Remodelling a minibinder against a bacterial DNA methyltransferase

The starting design is a 68-residue minibinder that lays its first strand along a loop of its target, a bacterial adenine-specific, site-specific DNA methyltransferase. All structures and binding changes described here are computed predictions, not measurements.

Target sequence: MRYPGGKGGAGVYQTIINNIPPHDTYIETHLGGGNILERKRPAARSVGIDVDPEVIEVWQQLDVPGLELHHGDAVAWLESHQFTGSEFVYADPPYVMDSRRGGKLYRHEYDDADHVRLLDVLAGLPCAVMVSGYSSTIYDSSPLASWRTIDFNAMTRGGIAIERLWMNYPEPAE

Starting binder: MKKKKLRLTWKFFKLSEREEAKKYAEERGLKEKIFSVLGIDFDEPPIYSIDEAKGELTVRYLKLIEEE

Backbone model:
């Protein structure tokens, strides 16, 4: 396995895929474009969650075997789901972006309290969880601070940044 | 009225089967890269993906099917 050199290439998603542990249910809490969902080996059951109805409508046009779509808040769904422990949860929540720079609608944007709420729920789950994002004081002071991490360079629309994965489980065996 | 739908499809190969994967893609007219067909900008997902740790090569594509 090679250390990835940038976002948008096979290296970023390859690192994430290589660190996916065995599971029978895959849950992607912030579905968006579903870059991991479409790249990983499909689970018997997959759950894609997004607050944006346009994202859900796009995915509803596809036939994705085993996929269940949920339009709604990721934390609410996680709190309502009866976990068995065989799930794998991947969370790539939106970052707080300076709204003065963008023309995009930010109604699904996360503030600091949203991040804290999400991280608290994720830390309590009885299954394997991976979170991706950029380092911050919020994440470094959260329950995830003790989790295994991997850093890698990612090419963003704003240039090169260091992205981090947080994982509450050990490195998967081959 | 019947609707046509796209099915997200994966075909798995060993890394030693690169030529077989290439032929599989060519038989189906698949290009090296796939742009989004859904009106939301996906990252440019390639039709091929490699997992060196698991020794897998995957051909990924959207298959046109008829919804019953």
């Amino acid at each position: 396995m090679r250390y990835p050199g940038g976002k948008g290439g096979a290296g970023v998603y390859q690192t994430i895929i290589n660190n996916i542990p065995p599971h029978d249910t895959y849950i992607e809490t912030h579905l968006g474009g579903g870059n991991i969902l479409e790249r990983k080996r499909p689970a018997a059951r997959s759950v894609g969650i997004d607050v944006d109805p346009e994202v859900i409508e796009v995915w509803q046009q596809l036939d994705v075997p085993g996929l269940e779509l949920h339009h709604g808040d990721a934390v609410a769904w996680l709190e309502s789901h009866q976990f068995t422990g065989s799930e794998f949860v991947y969370a790539d929540p939106p970052y707080v972006m300076d709204s003065r720079r963008g023309g995009k609608l930010y109604r699904h944007e996360y503030d600091d309290a949203d991040h804290v709420r999400l991280l608290d729920v994720l830390a309590g789950l009885p299954c394997a969880v991976m979170v991706s994002g950029y380092s911050s004081t919020i994440y470094d002071s959260s329950p995830l601070a003790s989790w295994r991490t991997i850093d890698f360079n990612a090419m963003t629309r704003g240039g090169i940044a260091i992205e981090r994965l947080w994982m509450n489980y050990p490195e998967p065996a081959e | 009225m019947k609707k046509k739908k796209l099915r997200l499809t994966w075909k798995f190969f060993k890394l030693s089967e690169r030529e077989e994967a290439k032929k599989y893609a060519e038989e189906r007219g698949l290009k090296e890269k796939i742009f989004s067909v859904l009106g939301i900008d996906f990252d440019e997902p390639p039709i091929y993906s490699i997992d060196e740790a698991k020794g897998e090569l995957t051909v990924r594509y959207l298959k046109l099917i008829e919804e019953e």

Binder Leu6 and Leu8 form backbone-to-backbone hydrogen bonds with target Asp63, while binder Arg7 pairs with its charge. Farther along the strand, binder Trp10 and Phe12 cover the target surface around Glu38, Arg41 and Pro42. A binder loop rests against the target's helices, and the third strand brings binder Glu56 to target Arg41 and binder Arg60 to target Glu38 and Arg39. Each variant makes replacements in the reference, the best binder so far, which at first is the starting design.

The first variant is Arg7→Asn/Leu8→Tyr. Arg7 lies against target Asp63 and Pro65, and Leu8 against target Glu38 and Val64. This form is predicted to perform worse than the reference. It has no reliable binding geometry, so its contacts are unknown. Neutral asparagine cannot keep the salt bridge to target Asp63, a plausible cost, though the bulkier tyrosine may contribute.

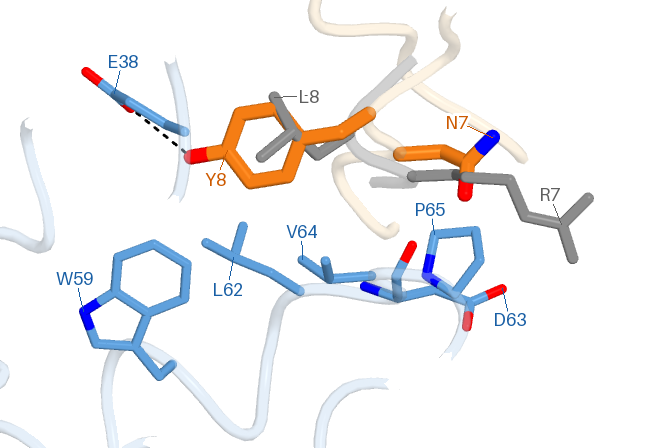
Arg7→Asn/Leu8→Tyr near target Glu38, Asp63, Val64 and Pro65, with old side chains gray, new ones orange and target residues blue. Each close-up shows one of several predicted models, with close polar atoms joined by dashes; the discussion ignores those that don't recur across predictions.

In Lys5→Ala/Leu6→Asp, the original lysine hydrogen-bonds to the backbone of target Gln60 and touches target Gln61, Leu62 and Asp63; Leu6 binds through its backbone. In the model, the variant looks like a worse binder than the reference, and its placement is uncertain. Alanine lacks lysine's reach, and the new aspartate may repel target Asp63.

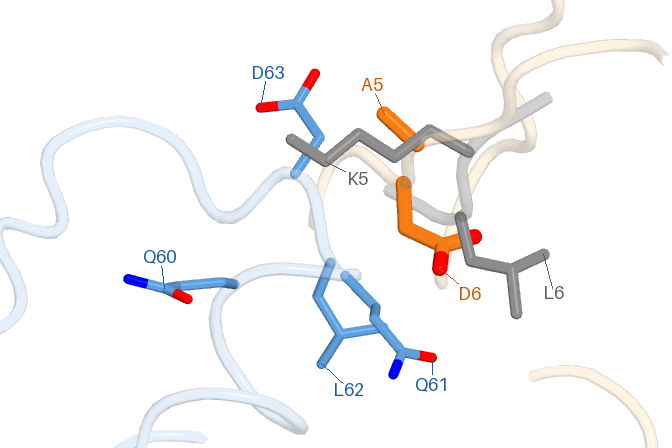
Lys5→Ala/Leu6→Asp, overlaid on the reference pose, beside target Gln60, Gln61, Leu62 and Asp63.

Lys5→Leu/Phe42→Met changes the same lysine and a loop phenylalanine that rests on target Gly33 and Trp59. The variant is expected to lose affinity. No dependable pose emerges, but losing either lysine's hydrogen-bonding tip or the flat aromatic ring could account for the decline.

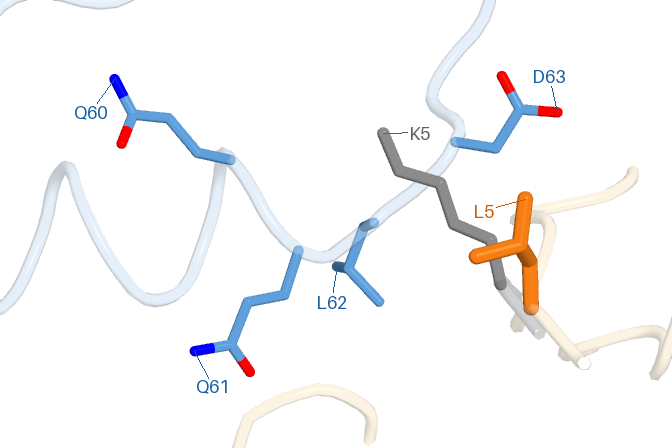
Lys5→Leu beside target Gln60, Gln61, Leu62 and Asp63.

Arg7→Asn/Glu52→Tyr alters the partner of target Asp63 and a second-strand glutamate that only grazes target Gln14. Engineered into the reference, the pair loosens predicted binding and leaves the pose unresolved. Because Glu52 contributes so little contact, the missing salt bridge is the likelier cause.

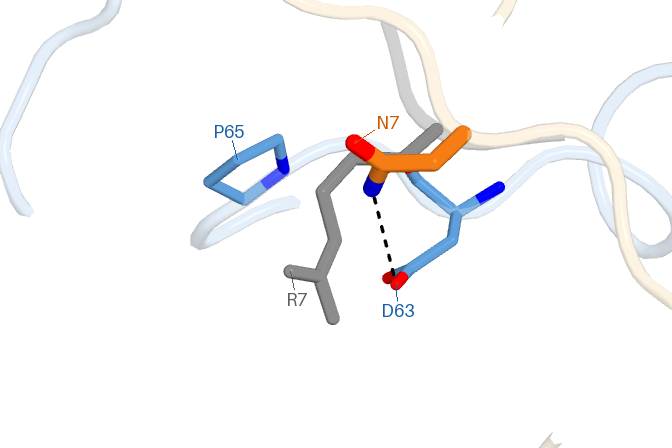
Arg7→Asn with target Asp63 and Pro65.

Leu8→Tyr/Phe12→Tyr replaces the leucine against target Glu38 and Val64 and the ring against target Arg41. With both tyrosines in place, the modelled binder appears to underperform the reference. It cannot be placed with confidence. Both positions gain bulk and a hydroxyl group, which this arrangement of the strand may accommodate poorly.

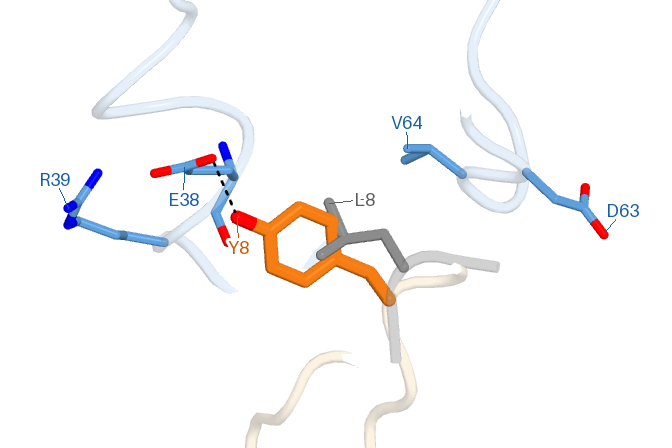
Leu8→Tyr among target Glu38, Arg39, Asp63 and Val64.

Arg7→His/Phe12→Asp changes the side chains that meet target Asp63 and Arg41, respectively. The variant is predicted to associate less readily than the reference, with no well-defined pose. Aspartate might in principle attract target Arg41, but it offers little packing surface, and the mostly neutral histidine is probably a weak substitute for arginine.

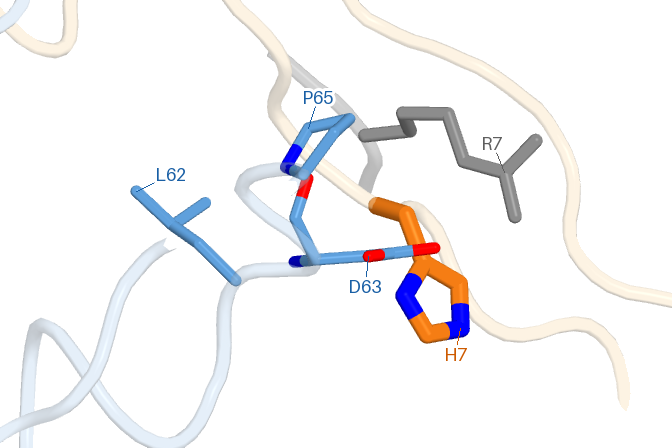
Arg7→His, overlaid on the reference pose, near target Leu62, Asp63 and Pro65.

Ile40→Phe/Pro45→Thr lies in the binder loop, where Ile40 touches target Val58 and Pro45 touches target Glu38. This form performs on a par with the reference in the calculation and is not carried forward. Phe40 finds no lasting contact, while Thr45 packs against target Arg39 and hydrogen-bonds to it. The gain may offset the losses, or the original contacts may matter little.

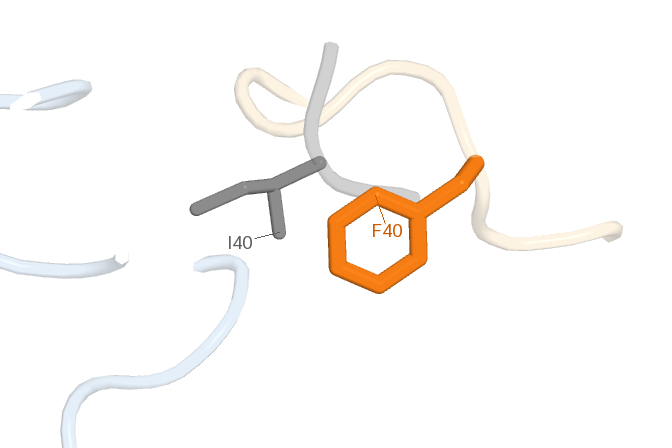
Ile40→Phe, with the old binder overlaid on the new pose and no target residue near enough to draw.

In Phe12→Glu/Glu52→Leu, the outgoing residues lean on target Arg41 and brush target Gln14, respectively. Computationally, the variant looks like a poorer binder than the reference. Its contacts cannot be assigned, but the result again suggests that an opposite charge does not replace a ring lying against target Arg41.

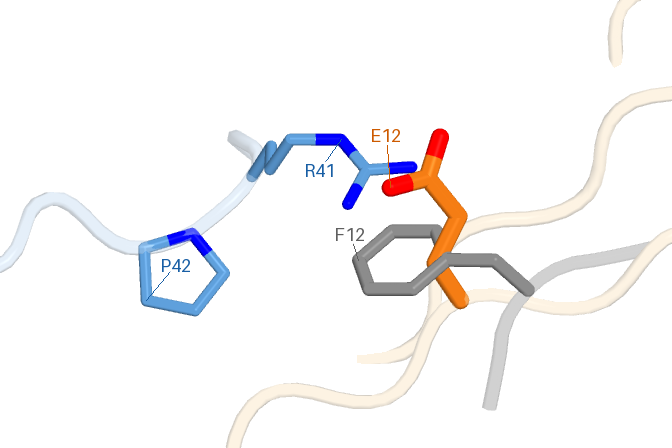
Phe12→Glu, overlaid on the reference pose, beside target Arg41 and Pro42.

Trp10→Asn/Phe12→Gln changes that phenylalanine along with Trp10, which packs against target Glu38 and Pro42 and hydrogen-bonds to the backbone of target Glu38 and Lys40. The variant is predicted to lose affinity, and its orientation is uncertain. Smaller polar amides probably cannot cover the surface that the rings occupy.

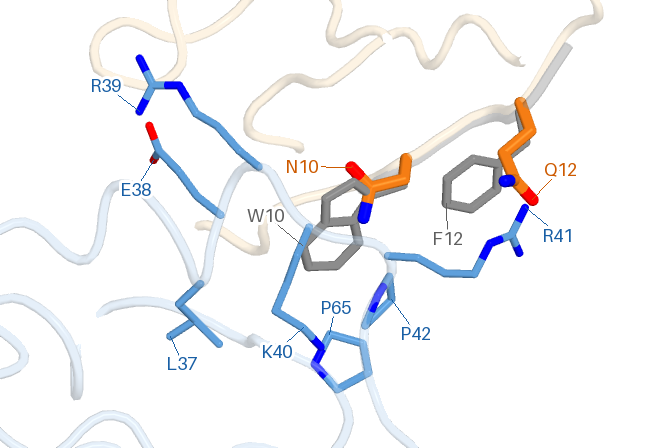
Trp10→Asn/Phe12→Gln, overlaid on the reference pose, near target Glu38, Lys40, Arg41 and Pro42.

Leu6→Asn/Trp10→Arg replaces a backbone partner of target Asp63 and the tryptophan over target Glu38 and Pro42. The pair preserves computed binding, and the reference stands. Asn6 keeps the backbone bond. Arg10 still touches target Pro42 and hydrogen-bonds to the backbone of target Leu37, while binder Ala53 gains contact with target Asn18. Arginine may serve because, like tryptophan, it is large and donates hydrogen bonds.

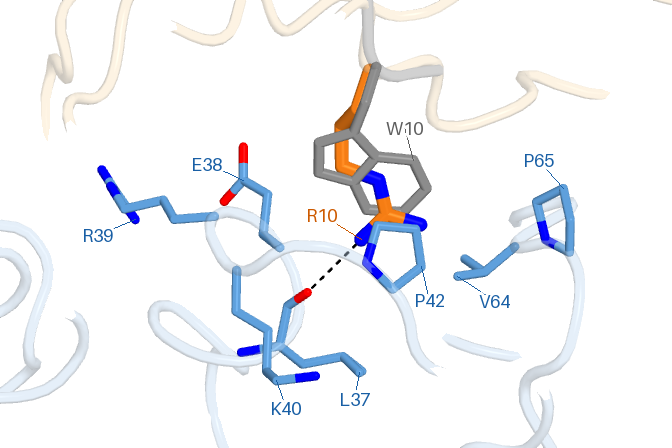
Trp10→Arg among target Leu37, Glu38, Lys40 and Pro42.

In Leu8→Glu/Glu44→Gln, the leucine packs against target Glu38 and Val64, whereas the loop glutamate scarcely reaches target Arg39. With these replacements, the binder is predicted to underperform the reference. No trustworthy pose is available, but a carboxylate between an acidic and a nonpolar target side chain is likely to be unfavorable.

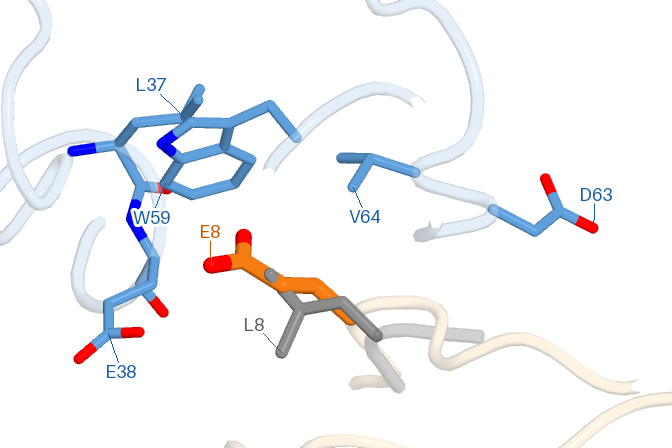
Leu8→Glu, overlaid on the reference pose, near target Glu38, Trp59, Asp63 and Val64.

Leu6→Phe/Glu44→Asp alters a residue bonded to target Asp63 through its backbone and the glutamate at the fringe of target Arg39. The variant is expected to associate less readily than the reference. Its pose is unsettled, and the original contacts do not explain the loss.

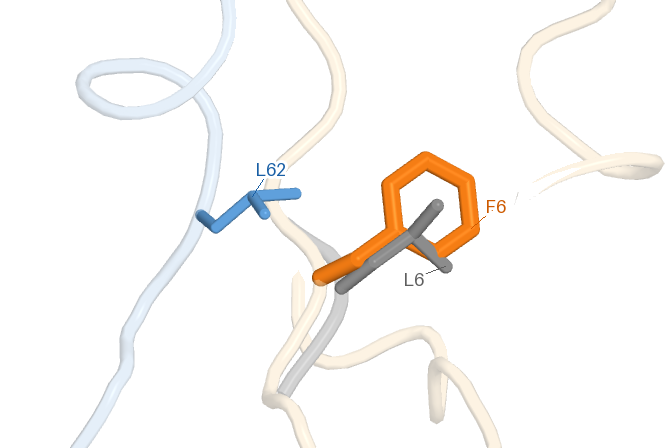
Leu6→Phe beside target Leu62.

Arg7→Asn/Phe12→Gln puts neutral amides in place of the arginine at target Asp63 and the ring at target Arg41. This form performs worse than the reference in the model, again without a clear geometry. Every variant changing either position has declined, which suggests that both matter, although neither is changed alone.

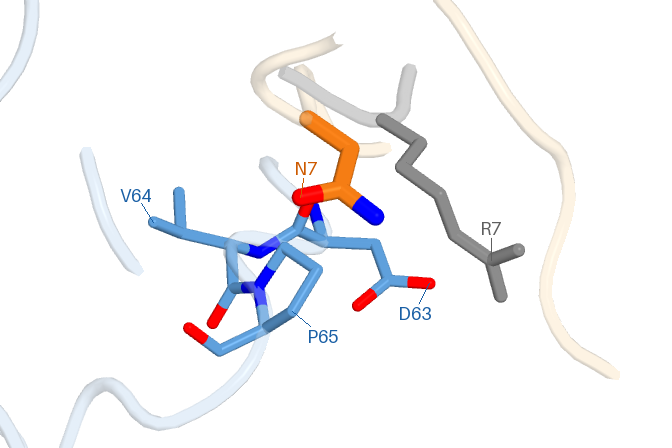
Arg7→Asn, overlaid on the reference pose, with target Asp63, Val64 and Pro65.

Ile40→Met/Asp51→Ser replaces the loop residue on target Val58 and a second-strand aspartate in marginal contact with target Ile17 and Asn18. In the prediction, the variant looks like a far better binder, and it becomes the reference. The pose shifts. Ser51 packs against target Tyr13, while Met40 has no persistent target contact. Binder Val37 gains a backbone hydrogen bond to target Glu38, binder Leu38 reaches target Gly32, and binder Phe42 meets target Leu62, although binder Trp10 loses its bond to target Lys40. A small, uncharged residue at position 51 may let the binder settle differently, or methionine may rearrange the loop; the effects cannot be separated.

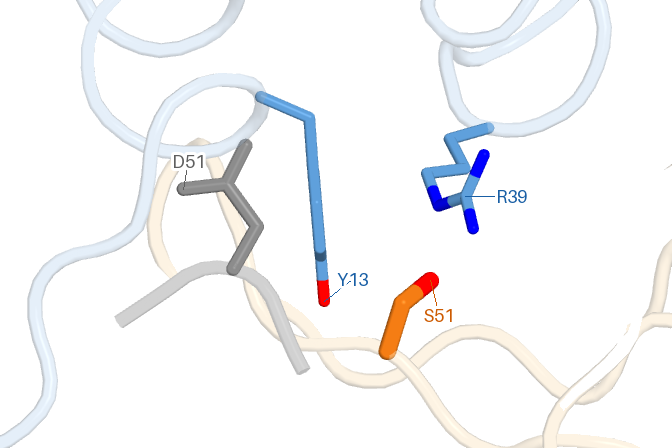
Asp51→Ser near target Tyr13 and Arg39, with the old binder overlaid on the new pose.

Leu6→Tyr/Arg60→Thr is made in this new reference. Leu6 still pairs with target Asp63, and Arg60 forms a salt bridge with target Glu38 while lying close to the like charge of target Arg39. The variant is expected to keep the affinity of the reference and is not retained. Tyr6 preserves the backbone pairing, and Thr60 hydrogen-bonds to the backbone of target Glu38. Binder Trp10 and Phe35 gain hydrogen bonds to target Lys40 and Arg39, respectively, but binder Lys5 loses much of its hold. Removing an attraction and a repulsion together may leave little net change.

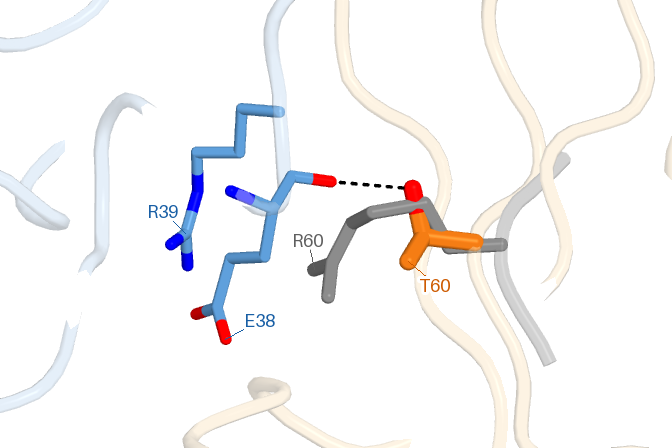
Arg60→Thr beside target Glu38 and Arg39.

Leu8→Tyr/Glu56→Tyr changes the leucine against target Glu38 and Val64 and the glutamate salt-bridged to target Arg41. The pair leaves modelled binding about the same, so the reference is kept. Tyr8 retains leucine's contacts and adds a hydrogen bond to target Glu38, perhaps compensating for Tyr56, which hardly meets target Arg41. Tyrosine at position 8 is thus tolerated here; the earlier declines may reflect its companion replacements or the earlier pose.

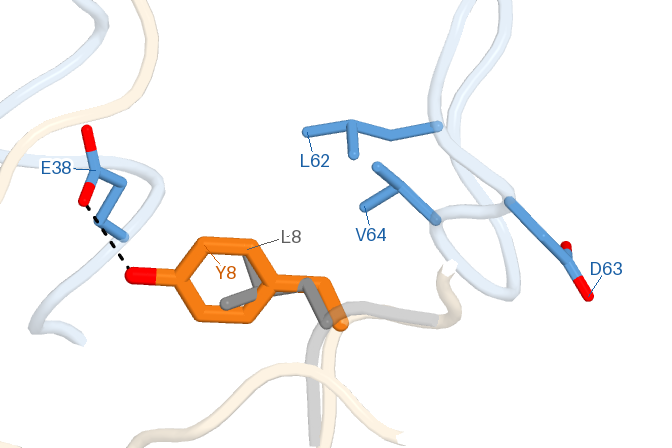
Leu8→Tyr among target Glu38, Leu62, Asp63 and Val64.

Leu8→Met/Lys54→Asn changes the same leucine and a loop lysine that packs against target Ile17 and Asn18 and hydrogen-bonds to target Asn18, Ile20 and Glu174. The modelled binder appears to match the reference, which remains unchanged. Met8 reproduces leucine's contacts, as suits a similarly nonpolar side chain. Asn54 keeps only its backbone bond to target Asn18. Either lysine's other contacts are dispensable, or new packing, such as binder Ala53 against target Gln14, may make up for them.

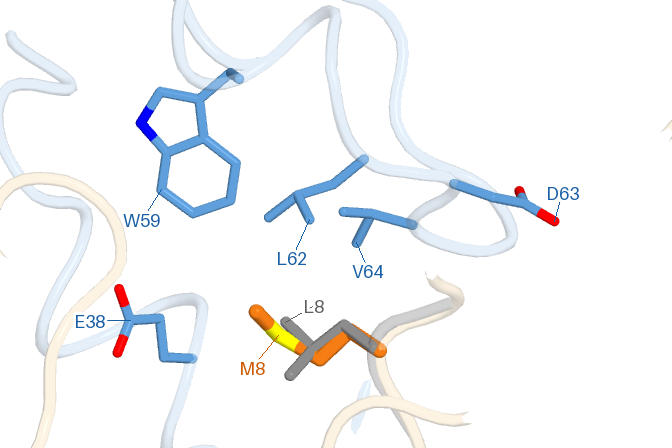
Leu8→Met near target Glu38, Trp59, Asp63 and Val64.

Ile34→Asp/Ile50→Leu replaces a loop residue and a second-strand residue, neither in consistent contact with the target. The variant is predicted to associate more readily than the reference and takes its place. Asp34 forms a salt bridge with target Arg39, while Leu50 still makes no regular contact. Binder Phe35 gains a backbone hydrogen bond to target Arg39, and binder Val37 and Ala53 pack against target Glu38 and Gln14, respectively. The new charge pair probably secures the loop, though an indirect contribution from Leu50 cannot be excluded.

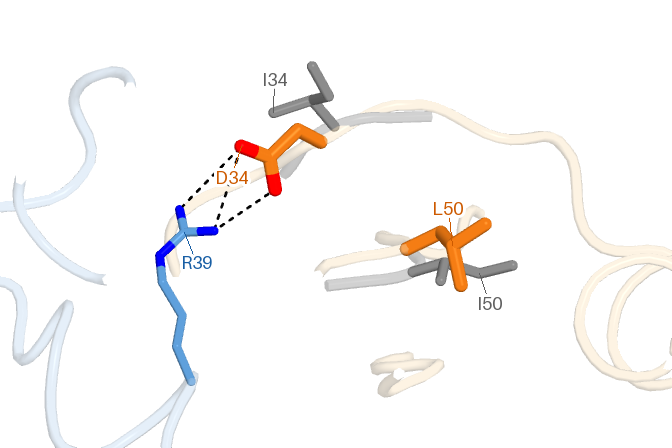
Ile34→Asp/Ile50→Leu with target Arg39.

The best design overall therefore carries Ile34→Asp/Ile40→Met/Ile50→Leu/Asp51→Ser. It is predicted to bind far better than the starting design, and its interface is modelled with confidence.

Final binder: MKKKKLRLTWKFFKLSEREEAKKYAEERGLKEKDFSVLGMDFDEPPIYSLSEAKGELTVRYLKLIEEE

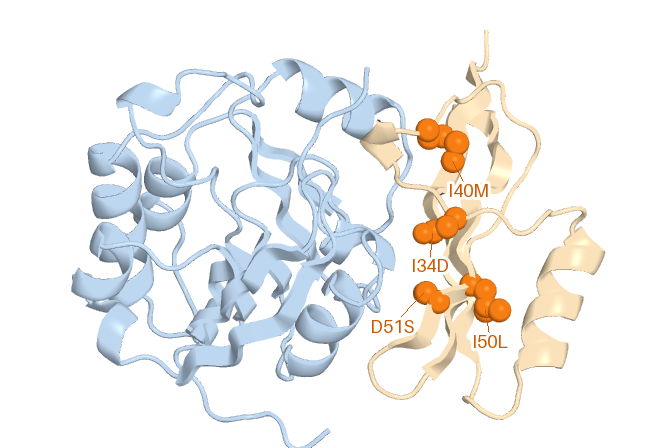
The whole final complex, with the target pale blue, the binder pale orange and side chains that differ from the start as orange spheres.

Against this target, the predictions favor a binder whose first strand pairs with the backbone of target Asp63 through positions 6 and 8. Along that strand they favor lysine at 5, arginine at 7 for the charge of target Asp63, an uncharged packing residue such as leucine or methionine at 8, a large hydrogen-bond donor such as tryptophan or arginine at 10, and phenylalanine at 12 against target Arg41.

The predicted gains lie outside that strand. They favor an acidic binder residue at 34 facing target Arg39, loop backbone bonds from 35 and 37 to target Arg39 and Glu38, and nonpolar side chains at 37, 38 and 42 over the patch around target Val58, Trp59 and Leu62. A small neutral residue at 51 beside target Tyr13 is favored in combination with methionine at 40. Binder positions 54, 56 and 60 contact the target but appear more forgiving. The predictions disfavor acidic residues at 6, 8 or 12, small amides in place of both aromatic rings, and the loss of Lys5, Arg7 or Phe12. Because all replacements come in pairs, each single-position preference remains an inference.